Shaping a nanobody against an NTF2 family protein

The nanobody covers a stretch of beta strands and adjoining loops on a nuclear transport factor 2 family protein from Agromyces, a surface where aromatic rings lie among glutamates and arginines.

The target sequence is: MNRNSTTSEHPVVAKAMEAMAAHDARSLAALFADLGSVEDENERHIGARAIRRWFAATPPIEHELLREYAFGPEVELVARAHGDYPQSPLSFRYRFTIDGERIRTLRISLL

The starting nanobody is: QVQLQESGGGLVQAGGSLRLTCALSERTSSIIILGWFRQPPGKEREFVASLNAGDGSTHYTDSVKGRFTISRDNAENTLYLQMNSLKTEDTAVYYCAALAYDSDDDDYYVDYWGQGTQVTVSS

The two are predicted to dock like this:
Amino acid sequence: MNRNSTTSEHPVVAKAMEAMAAHDARSLAALFADLGSVEDENERHIGARAIRRWFAATPPIEHELLREYAFGPEVELVARAHGDYPQSPLSFRYRFTIDGERIRTLRISLL
Amino acid sequence: QVQLQESGGGLVQAGGSLRLTCALSERTSSIIILGWFRQPPGKEREFVASLNAGDGSTHYTDSVKGRFTISRDNAENTLYLQMNSLKTEDTAVYYCAALAYDSDDDDYYVDYWGQGTQVTVSS
Repeated sequence: MNRNSTTSEHPVVAKAMEAMAAHDARSLAALFADLGSVEDENERHIGARAIRRWFAATPPIEHELLREYAFGPEVELVARAHGDYPQSPLSFRYRFTIDGERIRTLRISLL
Repeated sequence: QVQLQESGGGLVQAGGSLRLTCALSERTSSIIILGWFRQPPGKEREFVASLNAGDGSTHYTDSVKGRFTISRDNAENTLYLQMNSLKTEDTAVYYCAALAYDSDDDDYYVDYWGQGTQVTVSS
């Protein structure tokens, strides 16, 4: 049992992962602050509409959470992603910056 | 392992300035994020400022934005918190903190904390 999950200190991160698992772009985008952004593949997607478009275009991926840490407003998750892409599975780093109860930024990079 | 030692706390009048210093000692660890937290009297420890060791980005809690500056001197392996325009509500024990990879567990992030230094701001 993983009681030491750092996402419990910032519940919005758990909600984001839940929305991603459900492939629910509307719910995911709603968790971001005004003009919040996602940076993925060196492209920035700013605001709710851009974030919805970005995530809706992403194929469903199953995540296996490997590690998670919180440090002030910063949360980092490392997850193994299983999906239809070259060299699956690959590990990705998800870096959240939290602003109150909302996500200011999410940066996704390959390990 | 990372060891952290704060200094520079003390008594200062409102409107004054202090610079906190955190000496870093790391052995077989890679620091990811450095930061300052504070614990005001009778309250829970709260975030003040952070500095990402990889890209240098900084973050501040709203109540200190424009007044406090976090910075790092890599040559002296030292983290600073410059505190200007101090207010009585800044009174707290200030802690230096680091998130790092421990050399004995490369897949494991560990939080390291200093002992704290008292800052008291009088009106």

Numbering runs sequentially along each chain, without an antibody scheme. All structures and outcomes here come from computation, not experiment.

Initially, the target's F71 is surrounded by the binder's I33, F37, S50, A97 and L99, while CDR2 reaches the target's E74 and R95. Each candidate alters the parent sequence, meaning the best binder so far, which is replaced only when a candidate outranks it.

What happens with L to F at position 99, a CDR3 residue resting against the target's Y69 and F71? Predicted binding is reduced. The candidate has no reliable placement on the target; perhaps the larger ring crowds those two aromatics.

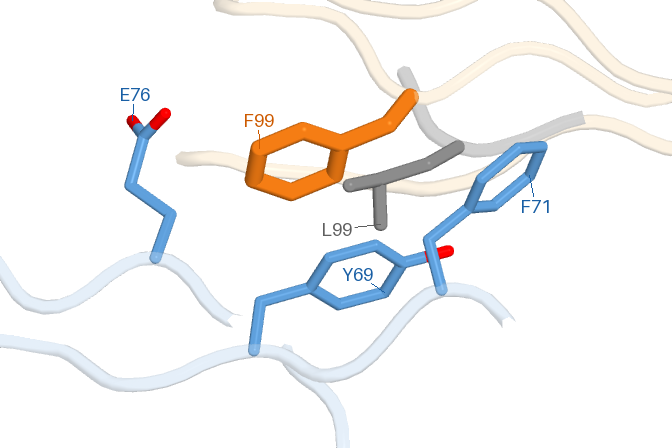
L to F at position 99, with the old side chain gray, the new one orange, and target Y69, F71 and E76 blue. Throughout, dashed lines are the polar contacts of just the one model drawn; the description keeps to bonds found in a majority of the models.

D55 in CDR2 forms a salt bridge with target R95, while Y108 in CDR3 has no steady partner. What of D to S at position 55 with Y to F at position 108? The pair ranks lower, and its pose is uncertain. Losing the charge pair is a plausible cause, though the two changes are not separated.

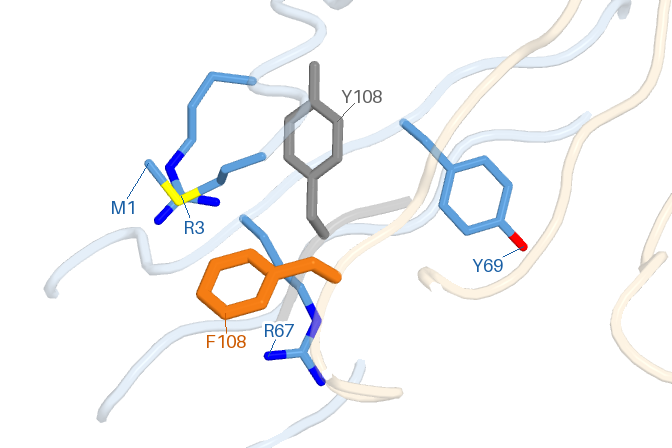
Y to F at position 108, with target M1, R3, R67 and Y69.

How about L to V at position 99, against target Y69 and F71, together with V to P at position 110, where CDR3 grazes Y69? The calculation favors this candidate, which becomes the parent sequence. V99 keeps both aromatic contacts, P110 brushes target N2, and the binder's Y108 now meets target R3. A smaller side chain may fit better, or proline may steady the loop.

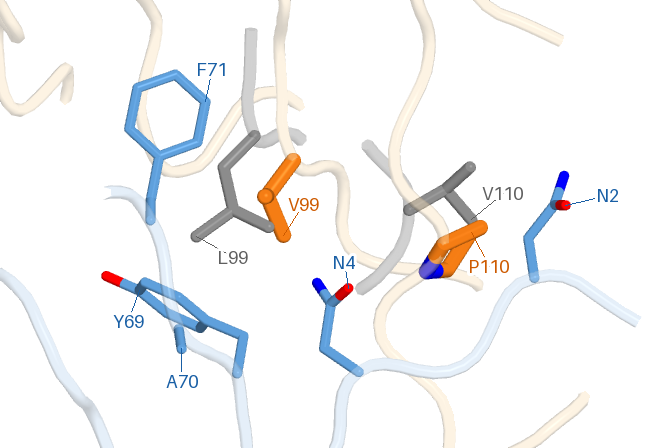
L to V at position 99 and V to P at position 110, with target N2, Y69 and F71.

In CDR1, I33 lies against target Y69, F71 and E74, and G35 just reaches F71. What follows from I to P at position 33 and G to K at position 35? The modelled interaction gets much weaker, with no dependable pose. Proline may distort the backbone, and lysine may find no room where glycine sat.

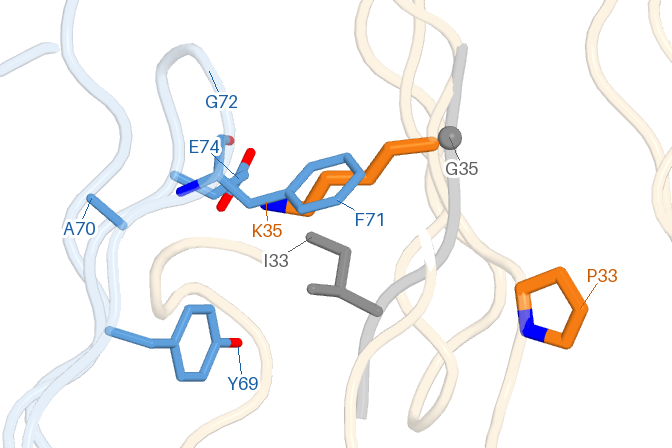
I to P at position 33 and G to K at position 35, laid onto the parent's pose beside target Y69, F71 and E74.

What does D to S at position 55, the partner of target R95, do alone? It ranks far lower, and no convincing complex emerges. Serine is short and neutral, so the salt bridge probably matters.

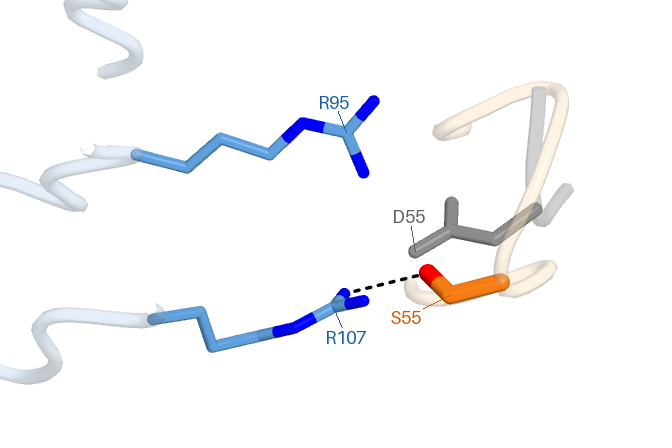
D to S at position 55, with target R95 and R107.

N52 in CDR2 only skims target Y69 and R95. How does N to Y at position 52 fare? Predicted binding is improved, and the change is carried forward. Y52 lies against target E74 and R95 and hydrogen bonds to E74, so its greater reach probably fills a gap. Elsewhere, the binder's S57 gains a hydrogen bond to target R107, while its Y101 and Y108 leave target R67 and R3, respectively.

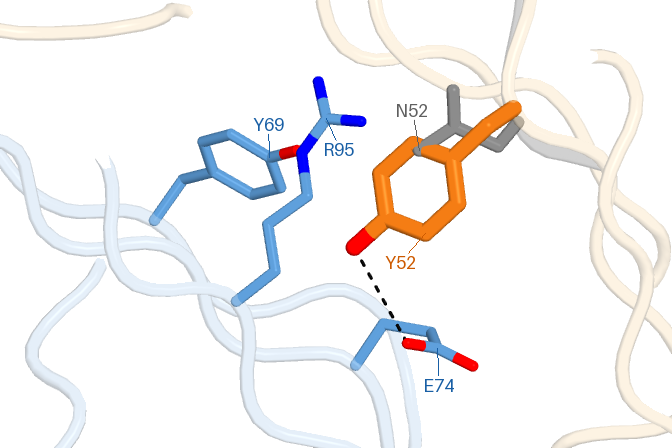
N to Y at position 52, with target Y69, E74 and R95.

And A to V at position 97, where CDR3 touches target F71? This is strongly disfavored by the calculation. Valine still meets F71, but the binder's F37 loses target G72, and its S57 switches from target R107 to R95. The added bulk seems to nudge the surrounding interface out of place.

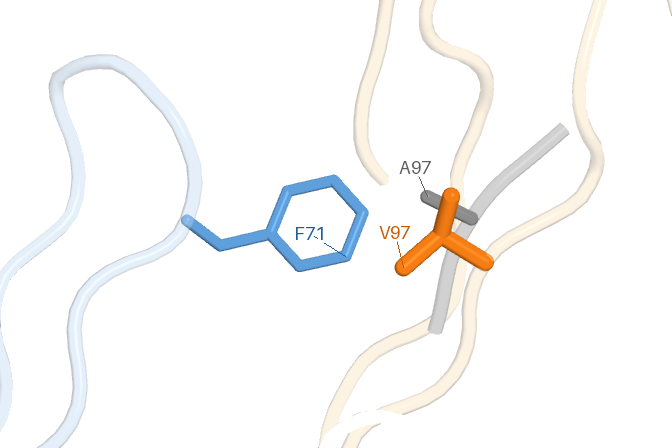
A to V at position 97, with target F71.

I33 contacts target Y69, F71 and E74, and Y52 contacts target E74 and R95. What comes of I to T at position 33 with Y to N at position 52? Predicted binding is greatly reduced, and the pose is unresolved. Undoing the tyrosine probably contributes, and polar threonine may suit the aromatic patch poorly.

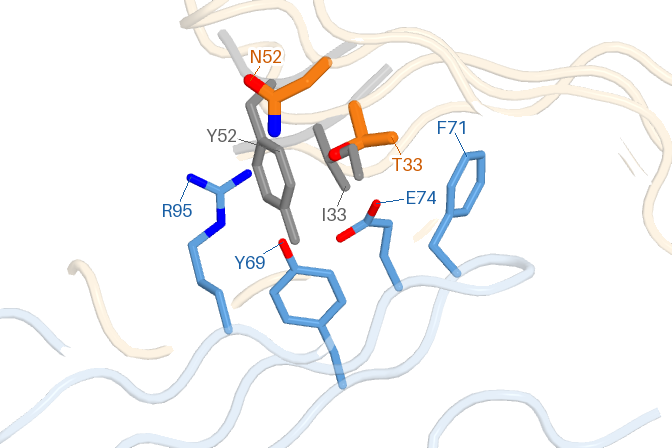
I to T at position 33 and Y to N at position 52, with target Y69, F71, E74 and R95.

What about I to L at position 31, a CDR1 residue with no lasting target contact? Predicted binding is essentially unchanged, and the parent sequence stays. Leucine finds no partner either, which likely explains the result.

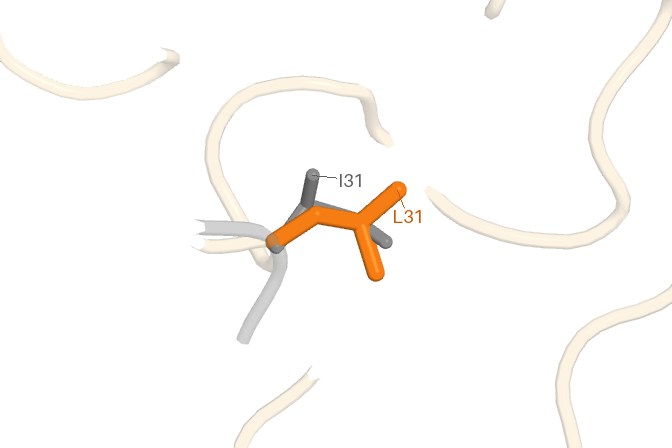
I to L at position 31, with no target residue near enough to draw.

Where does I to R at position 33, against target Y69, F71 and E74, lead when joined by A to V at position 97, against F71? The candidate ranks lower. Both positions keep those contacts, and R33 hydrogen bonds to Y69, but its charge approaches target R95. The binder's Y52 and S57 lose target E74 and R107, respectively. Repulsion is possible, though the valine alone could explain the drop.

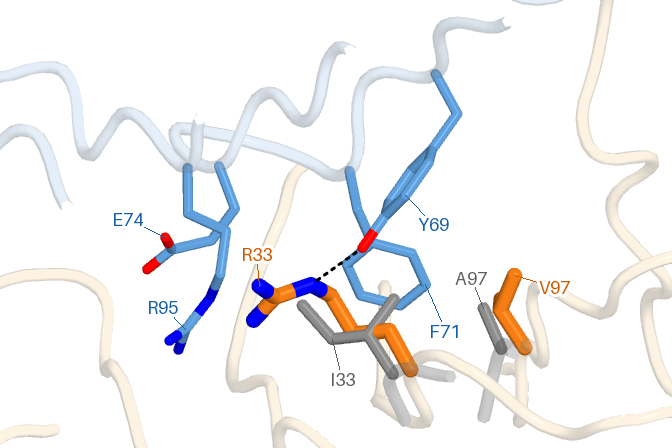
I to R at position 33 and A to V at position 97, with target Y69, F71, E74 and R95.

Y52 hydrogen bonds to target E74, while Y109 in CDR3 hydrogen bonds to target R67 and leans on R67 and Y69. What if we make Y to F at position 52 and Y to V at position 109? The modelled interaction gets weaker. F52 still touches target E74 and R95 but lacks the bonding hydroxyl, and V109 keeps only Y69. The binder's Y101 takes over R67, while its S57 loses target R107. Either change could be responsible.

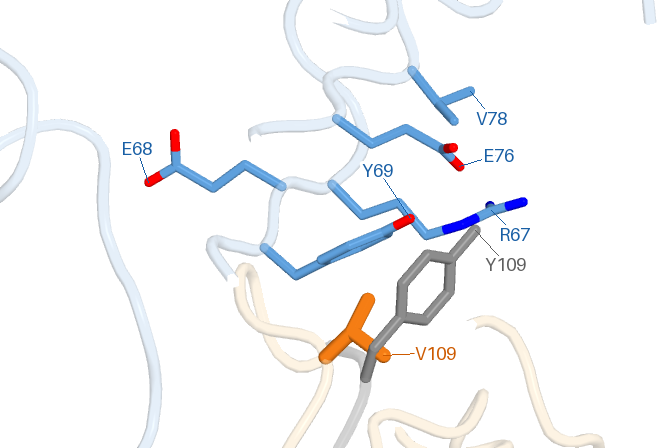
Y to V at position 109, with target R67, Y69 and E76.

How does the binder respond to V to L at position 99, beside target Y69 and F71, plus Y to D at position 108, now resting on target M1? The pair is predicted to diminish binding sharply. L99 retains both rings, while D108 only grazes target R3. The binder's S50 gains a hydrogen bond to target E74 as Y52 loses its own, and its I33 and F47 slip off target Y69 and G72, respectively. Leucine may displace its neighbours, and losing the ring at 108 may add to the cost.

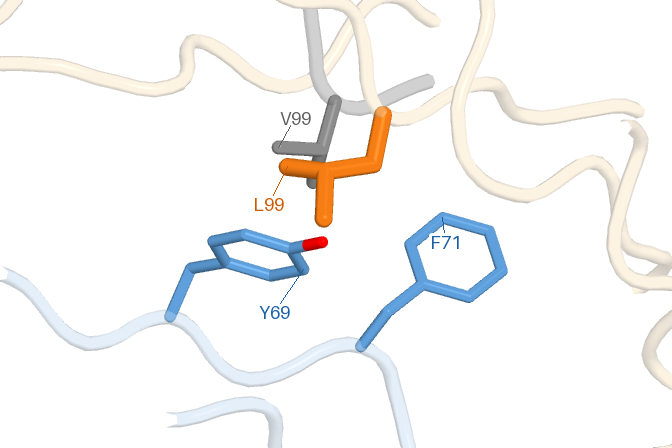
V to L at position 99, with target Y69 and F71.

What if that same V to L at position 99 accompanies Y to E at position 109, which touches target R67 and Y69? The calculation disfavors it. The pose shifts, and E109 sits near target E9, where like charges may repel. L99 keeps its contacts, but again I33 loses target Y69 and Y52 its bond to target E74, hinting that leucine disturbs the fit.

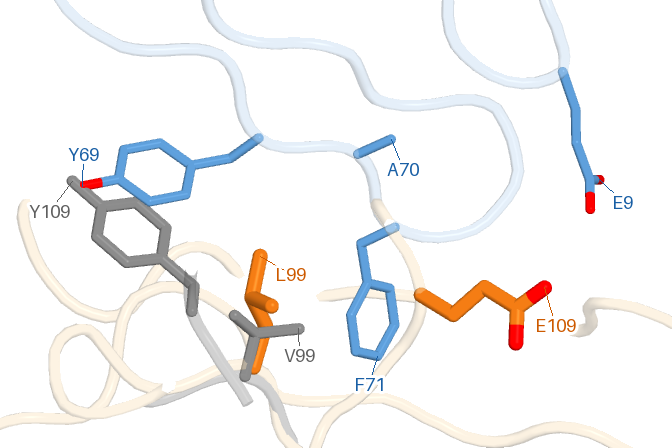
Y to E at position 109 and V to L at position 99, with the old binder laid onto the new pose near target E9, Y69 and F71.

Y52 lies against target E74 and R95, and D106 in CDR3 scarcely reaches target R67. What results from Y to E at position 52 with D to N at position 106? Predicted binding is reduced. E52 forms salt bridges with target R93 and R95, and the binder's S57 bonds to R95, while N106 has no steady partner. However, E52 also neighbours the target's E74 and E76, whose repulsion may outweigh the gains.

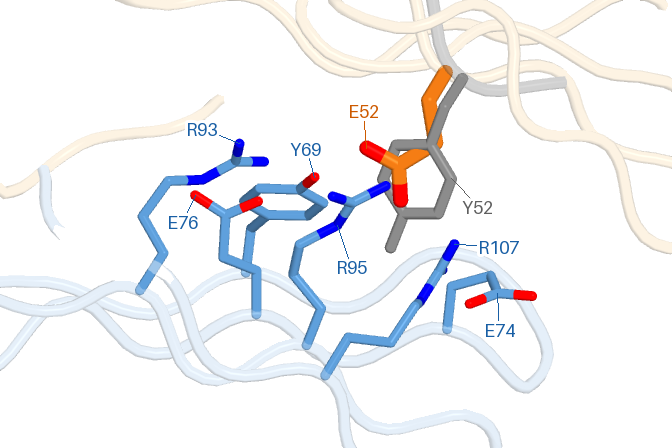
Y to E at position 52, with target E74, E76, R93 and R95.

What of A to V at position 100, a CDR3 residue without steady contact, and Y to R at position 109, against target R67 and Y69? This is predicted to boost binding, and both changes enter the parent sequence. Neither new residue holds the target. Instead, the binder's Y101 and Y108 settle against target R67 and its D106 forms a salt bridge there, although S57 loses target R107. The benefit appears indirect, through a rearranged CDR3.

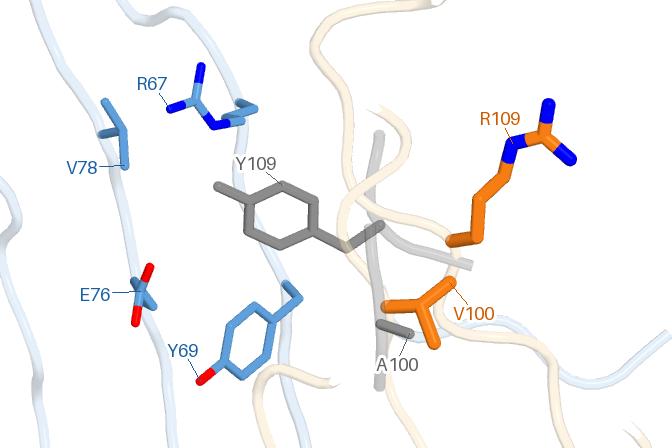
Y to R at position 109 and A to V at position 100, with target R67, Y69 and E76.

Y52 now rests on target R95, while Y108 spans target R67, E68 and Y69 and hydrogen bonds to E76. How do Y to W at position 52 and Y to Q at position 108 fare? They rank lower. In a shifted pose, W52 bonds to target E74 and touches E76 and R95, and Q108 makes backbone hydrogen bonds with target E68 and A70. But the binder's I33 loses target Y69 and E74, and its H59 loses target P73. The new contacts apparently do not repay those losses.

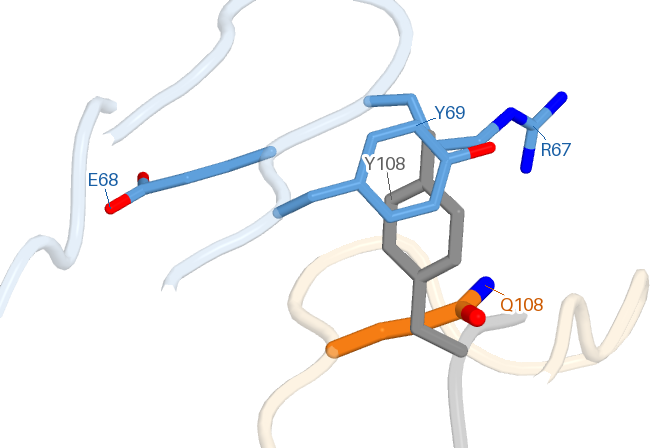
Y to Q at position 108, with the old binder laid onto the new pose beside target R67, E68 and Y69.

The best design carries Y52, V99, V100, R109 and P110, ranks far higher than the start, and has a confidently modelled interface. Its sequence is: QVQLQESGGGLVQAGGSLRLTCALSERTSSIIILGWFRQPPGKEREFVASLYAGDGSTHYTDSVKGRFTISRDNAENTLYLQMNSLKTEDTAVYYCAAVVYDSDDDDYRPDYWGQGTQVTVSS

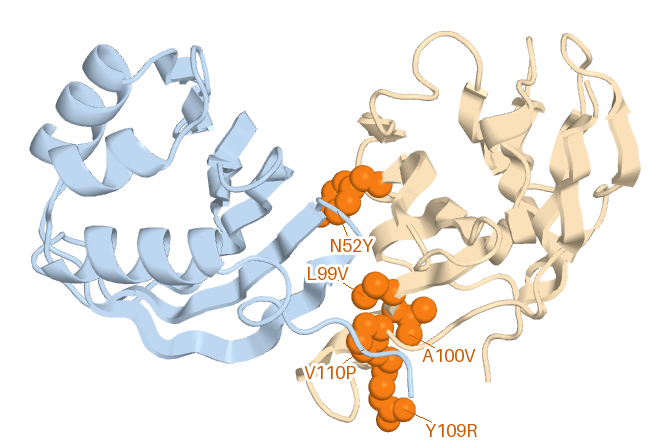
The final complex, with the target pale blue, the binder pale orange and the changed side chains as orange spheres.

So what does this target want? The predictions favor a snug, mostly hydrophobic seat for its Y69, F71 and adjoining loop, built from the binder's I33, F37, F47, a small A97 and a compact V99. They favor an acid at binder position 55 and a tyrosine at 52 for target R95, and the binder's Y101, D106 and Y108 gathered around target R67. They disfavor extra bulk at binder position 97 and probably 99, and loss of the charge at 55. Less certainly, since these changes come in pairs, they also argue against proline or polar residues at 33 and acids at 52, 108 or 109.